The target is a DUF5405 domain-containing protein.

Target sequence: MSIHIEINNQYVITSDRYQFILQEKKTATSGKNEGKEWLDVVGYYPTIPKLISGLVLHDLLTSDLTGFAALEARIERMGKQCLDAFK

Starting minibinder sequence: NSREEVIRNLVFFIMLMIEGLLIEGVISEEEAREYRRRVERLARSRDKRRAIRELYRIFIRLIEEEIEAEGHASPEEEMLAEILREAIRELQ

The two are predicted to dock like this:
Amino acid sequence: MSIHIEINNQYVITSDRYQFILQEKKTATSGKNEGKEWLDVVGYYPTIPKLISGLVLHDLLTSDLTGFAALEARIERMGKQCLDAFK
Amino acid sequence: NSREEVIRNLVFFIMLMIEGLLIEGVISEEEAREYRRRVERLARSRDKRRAIRELYRIFIRLIEEEIEAEGHASPEEEMLAEILREAIRELQ
């Protein structure tokens, strides 16, 4: 059985028989394919703790926000989005 | 938005980490219960700045539990732990 969890129309978590797969939704911003969506693999994680670490880190590193306030804001937003996805 | 919301969401991630480590057998049921009790106390704390700082410390400790069990750290684990340590220093 595979899992499929979408977070805020931005991340998709699936699994294979060995590990969790974290993907990020991308959208073409120019060219013939403008507006087309695809999924980029962010990482493969064999455990829940590694998956959570990878998700939090990736979201922080790709954030437009900087500094300490950015970390609190990203945790607040990401946690809320995950909670909403599981309800 | 508010530090209360940050705390609730941080608690959510930390609880997922605790359960993941328990499922892996990295921590015992007794250790998981102790972590849960510490997190729950911090979630009720009036001192929100201190609570966030302590929750970051717990998050780091849980990352370290996984690293110790594996015998090495992934780049994600190392970088996240360093970011959390910096955040703790800024909350001092």
């Amino acid at each position: 059985m595979s899992i499929h969890i979408e977070i805020n129309n931005q991340y998709v978590i699936t699994s294979d028989r060995y590990q969790f797969i974290l993907q990020e939704k991308k959208t073409a911003t120019s060219g013939k394919n403008e507006g087309k969506e695809w999924l980029d693999v962010v990482g493969y994680y064999p455990t829940i703790p590694k998956l959570i670490s990878g998700l939090v880190l990736h979201d922080l590193l790709t954030s437009d926000l900087t500094g300490f306030a950015a970390l609190e804001a990203r945790i607040e937003r990401m946690g809320k989005q995950c909670l909403d996805a599981f309800k | 938005n508010s530090r209360e919301e940050v705390i609730r969401n941080l608690v959510f991630f930390i609880m997922l980490m605790i359960e993941g480590l328990l499922i892996e057998g990295v921590i015992s049921e007794e250790e998981a219960r102790e972590y849960r009790r510490r997190v729950e106390r911090l979630a009720r704390s009036r001192d929100k700045r201190r609570a966030i700082r302590e929750l970051y410390r717990i998050f780091i400790r849980l990352i370290e539990e996984e690293i110790e069990a594996e015998g090495h750290a992934s780049p994600e684990e190392e970088m996240l732990a360093e970011i959390l340590r910096e955040a703790i220093r800024e909350l001092q």

Every structure and every effect on binding described here is computed rather than measured.

## A87L

Does the A87L design gain or lose predicted affinity compared with the starting binder? Neither, so we keep the start. In binder helix 4, alanine already rests against target F68, and leucine also reaches L71. But binder R3, L10 and Y56 lose their respective contacts with target E72, I75 and L71, which may cancel the benefit.

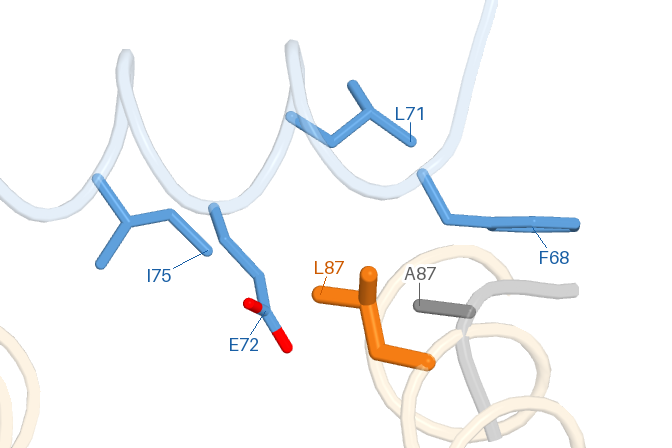
A87L is shown near target F68, L71, E72 and I75, with the old side chain gray, the new one orange and target residues blue. The close-ups each come from a single predicted structure, whose polar contacts are dashed; the text counts only contacts that most of the models share.

## L80K

How should L80K rank against the starting binder? Below it, in predicted binding. The leucine in helix 4 lies against target S53 and V56, whereas the lysine design cannot be placed reliably. A charge is probably unwelcome on this partly nonpolar surface.

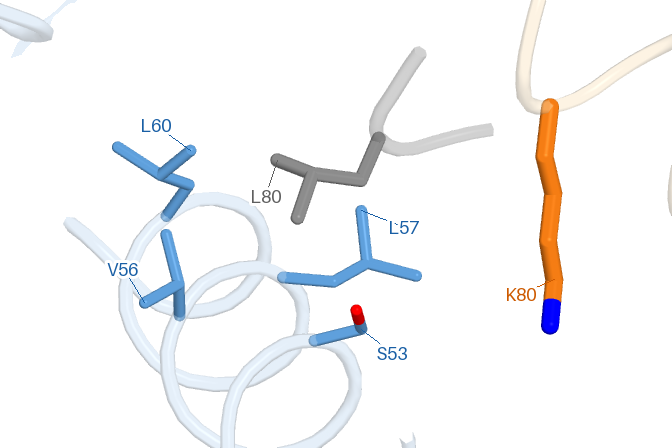
L80K is laid onto the earlier design's pose, beside target S53, V56, L57 and L60.

## N9A

Imagine a binder that differs only by N9A. How would it compare? Its predicted affinity is higher, and it becomes the best design so far.

In helix 1, asparagine touches target I75, E76 and G79 and hydrogen-bonds to the E76 backbone, while alanine makes no consistent contact. Elsewhere, binder F13 gains target I52 and binder E24 gains target P49, though binder Y56 and E70 lose some packing. A smaller side chain may let the helices settle together better, even at the cost of a hydrogen bond.

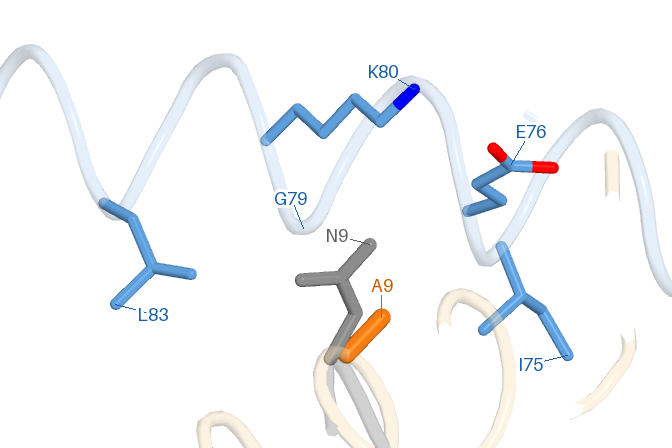
N9A is shown with target I75, E76, G79, K80 and L83.

## L80S

With N9A in place, would you rate L80S as positive, negative or null? Strongly negative for predicted affinity. Leucine covers target S53 and V56, and with serine no dependable binding arrangement emerges. Since both long, charged lysine and small, polar serine do worse, the position seems to need hydrophobic bulk.

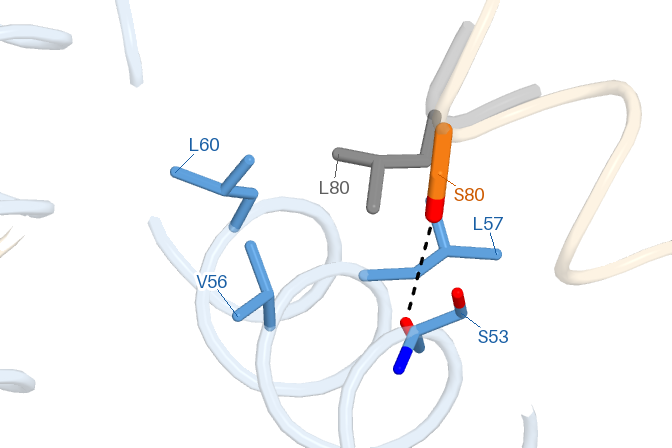
L80S is shown with target S53, V56, L57 and L60.

## E5R

Does E5R gain or lose modelled affinity against the best design so far? Neither, and it is not kept. The glutamate in helix 1 has no steady partner, while arginine lies against target E76 and forms a salt bridge. Competition from water may leave that pairing worth little.

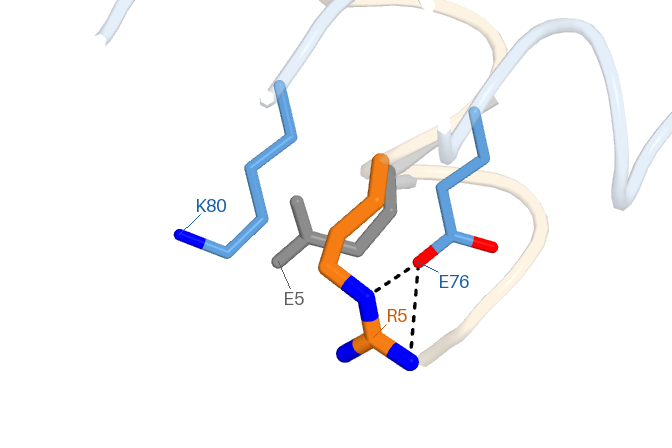
E5R is shown with target E76 and K80.

## E70D

Where should E70D rank against the best design so far? Level in predicted binding, so glutamate stays. Either acid forms a salt bridge from helix 3 to target K50, and aspartate also packs against it. Some packing shifts elsewhere, but the preserved charge pair plausibly explains the tie.

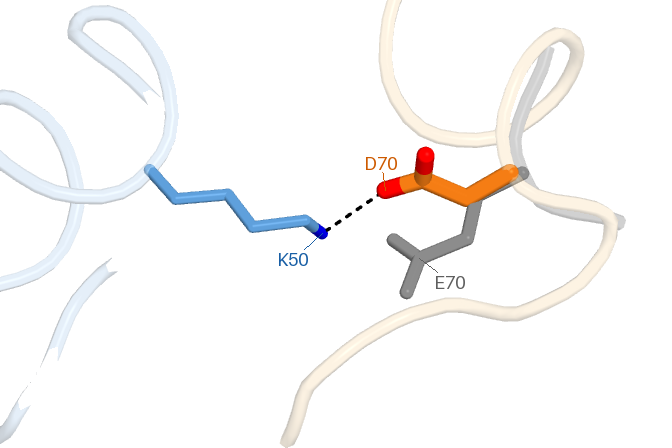
E70D is shown beside target K50.

## A9M

Suppose the only mutation is A9M. What happens to predicted affinity? It falls. Alanine has no regular target contact, and methionine leaves the binder's placement uncertain. With alanine ahead of both asparagine and methionine, the likely issue is limited room opposite the target helix around G79.

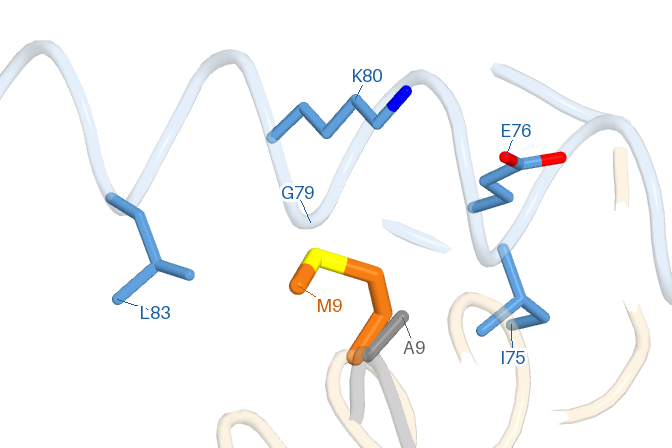
A9M is shown with target I75, E76, G79, K80 and L83.

## L10V

Is L10V positive, negative or null for computed affinity? Negative, most likely. This helix 1 leucine has no stable target contact in the best design so far, and valine only grazes target I75. Binder A9, E70 and E76 actually gain interactions, so the contacts do not explain the decline.

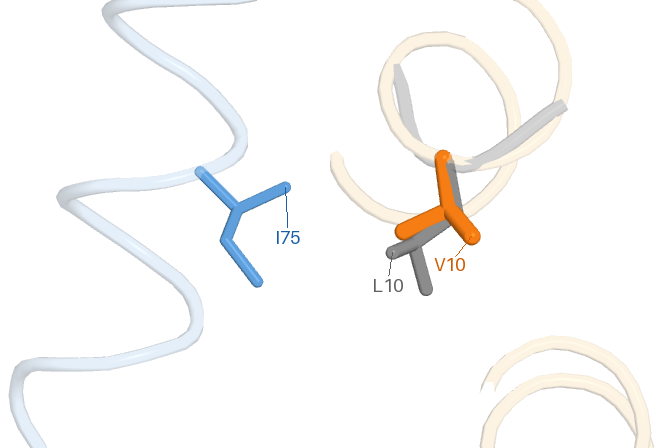
L10V is shown beside target I75.

## E24Y

Would you expect E24Y to gain or lose affinity? It is predicted to lose it. From helix 1, glutamate hydrogen-bonds to target T47 and nestles against T47 and P49, but the tyrosine design has no well-defined pose. The bulky ring may be unable to reproduce that polar fit against the target loop.

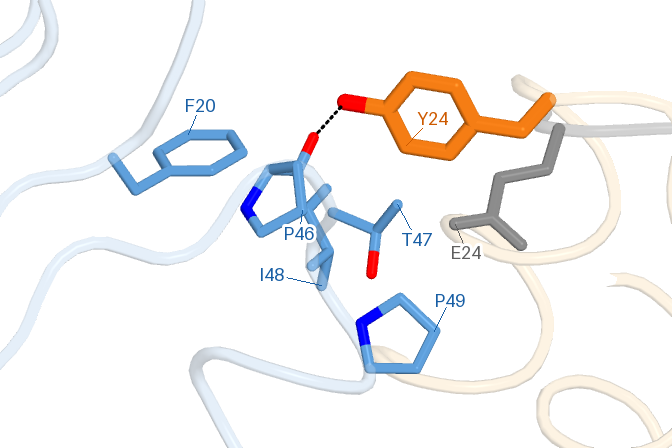
E24Y is shown with target F20, P46, T47, I48 and P49.

## G20A

How should a mutation as small as G20A rank? Below the best design so far in modelled binding. The glycine in helix 1 just brushes target I48 and P49, and with alanine the complex becomes uncertain. Alanine usually suits a helix, but here there may be no space for even a methyl group.

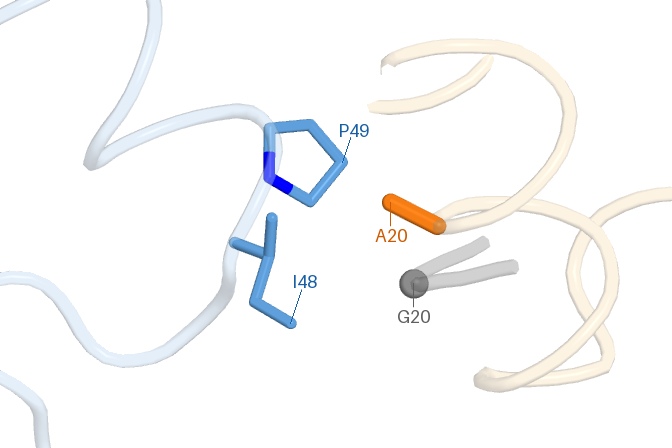
G20A is shown with target I48 and P49.

## E77S

Picture the best design so far with E77S alone. How would it compare? Predicted affinity is roughly unchanged, and the mutation is left behind. Serine gives up the salt bridge from helix 4 to target K50. Binder E66 forms one with that same lysine, however, which may compensate.

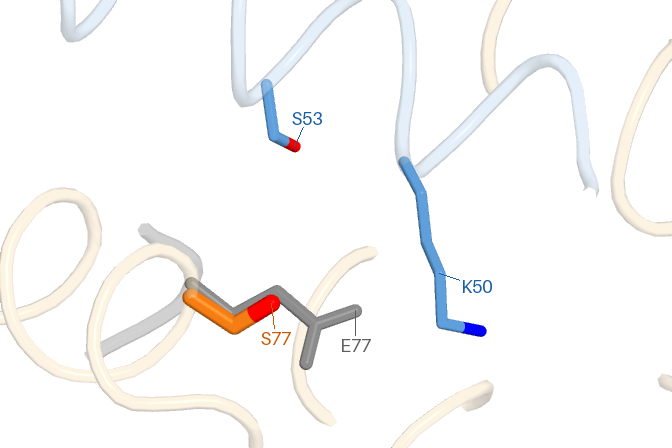
E77S is shown with target K50 and S53.

## N1K

Would you call N1K positive, negative or null? Most likely null for predicted affinity, so asparagine remains. Neither side chain holds a contact with the target from the binder's N-terminal loop, and the added charge apparently finds no partner.

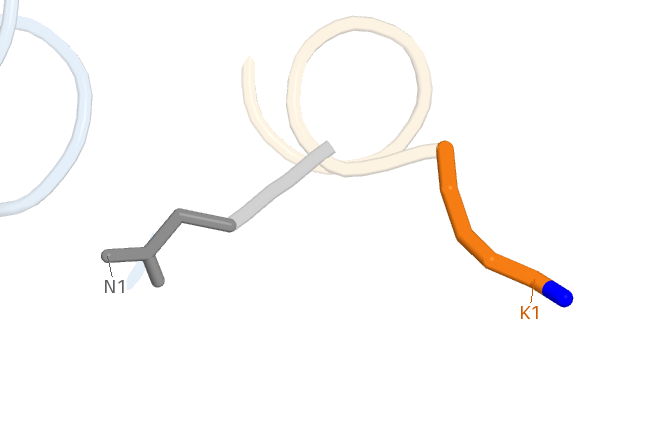
N1K is shown with the old binder laid onto the new pose and no target residue close enough to draw.

## V6A

Does V6A gain or lose affinity in the prediction? Neither, and valine stays. In the best design so far, this helix 1 valine has no persistent contact, while alanine meets target E72. Binder E5 also gains a salt bridge to target K80, and binder E86 touches target F68. The contacts leave open why these additions bring no benefit.

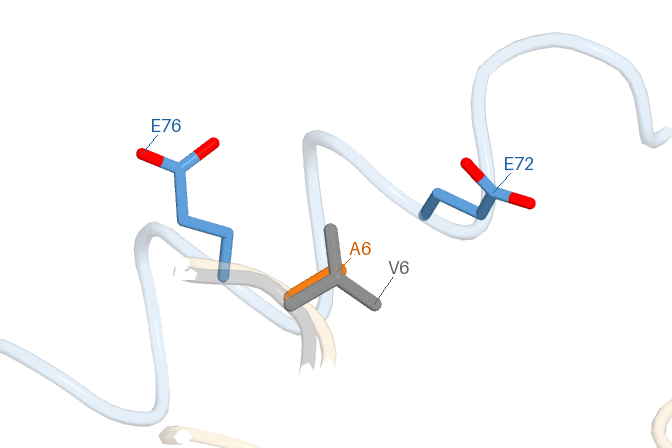
V6A is shown with target E72 and E76.

## N1S

Where would you rank N1S? Level with the best design so far in computed binding, so it is not adopted. Unlike asparagine, serine touches target E76 and hydrogen-bonds to it. Taken with N1K, this suggests that the chain end contributes little, perhaps because it is mobile.

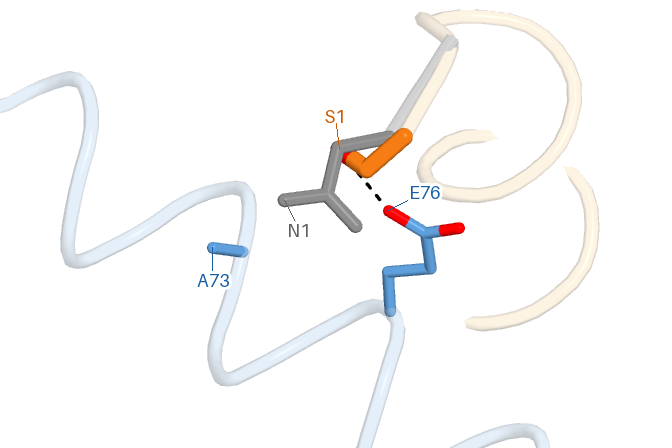
N1S is shown with target A73 and E76.

## F59W

Imagine changing only one aromatic residue, with F59W. How would modelled affinity compare? It is higher, and N9A+F59W becomes the best design so far.

The phenylalanine in helix 3 scarcely reaches target I52, whereas tryptophan packs against target V56. Binder A9 and A87 gain contact with target E76 and F68, respectively, while binder F13 loses target I52. The larger ring probably fills hydrophobic space that phenylalanine leaves open.

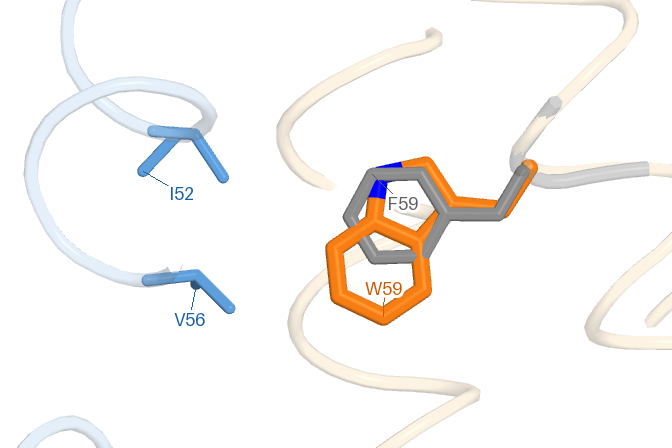
F59W is shown with target I52 and V56.

## I52R

How would you rate the binder mutation I52R: positive, negative or null? Strongly positive for predicted affinity, making N9A+I52R+F59W the best design so far.

Isoleucine in helix 3 only skims target E72, offering a nonpolar group to an acid. Arginine forms a salt bridge with it, and binder Y56 gains a hydrogen bond to the same glutamate. Binder E5 also meets target K80, although binder L10 loses target I75 and binder E24 loses its hydrogen bond to target T47. The polar network around target E72 plausibly outweighs those losses.

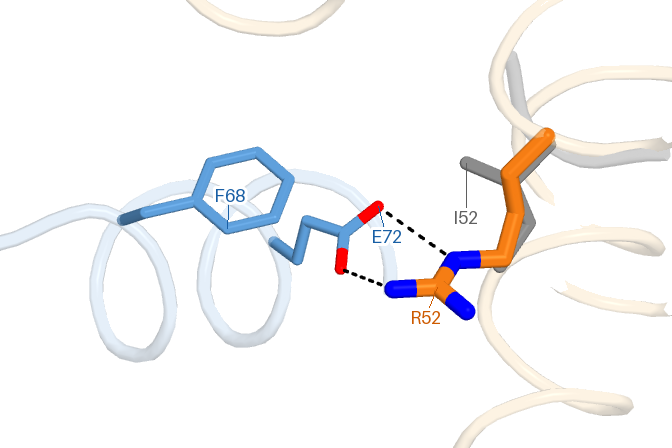
I52R is shown with target F68 and E72.

## I63N

Does I63N gain or lose affinity against the best design so far, as modelled? It is predicted to lose a great deal. The isoleucine in helix 3 has only glancing contact with target S53, as asparagine does with P49 and S53. Binder F13 and E77 gain packing, but binder L80 loses its hold on target V56. Isoleucine may support the hydrophobic packing behind the interface in a way a polar amide cannot.

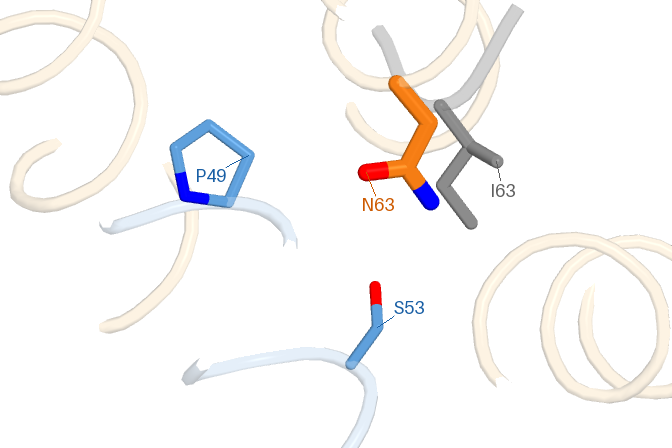
I63N is shown with target P49 and S53.

## What does this target want?

The best design overall is N9A+I52R+F59W, which is predicted to bind far better than the start.

Final sequence: NSREEVIRALVFFIMLMIEGLLIEGVISEEEAREYRRRVERLARSRDKRRARRELYRIWIRLIEEEIEAEGHASPEEEMLAEILREAIRELQ

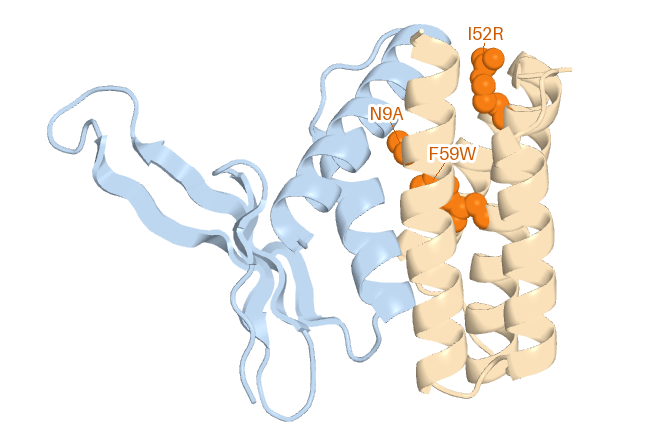
The final complex is shown with the target pale blue, the binder pale orange and the side chains of N9A+I52R+F59W as orange spheres.

The predictions favor a broad hydrophobic face. In the confidently modelled final complex, binder F12, F13, L16, M17 and L21 cover a target surface that includes P49, I52, V56, M78, C82 and F86. Binder W59 and L80 converge on target V56, while binder M79, I83, A87 and L91 extend across target L57, L60, L61, F68 and L71. Most of these positions are untested, but the mutations support a large aromatic at binder position 59 and leucine at 80, with isoleucine at 63 and leucine at 10 despite their scant target contact.

Among polar interactions, the predictions favor arginine at binder position 52, joining binder Y56 at target E72, and glutamate at binder position 24 beside target T47. Binder E66, E70 and E77 surround target K50, an acidic cluster that tolerates either E70D or E77S.

The predictions also favor keeping the binder small at positions 9 and 20, with alanine and glycine respectively. They argue against extra bulk there, tyrosine at 24, and polar replacements at 63 or 80. A new contact alone is no guarantee of improvement, since those added at binder positions 1, 5, 6 and 87 leave predicted affinity about the same.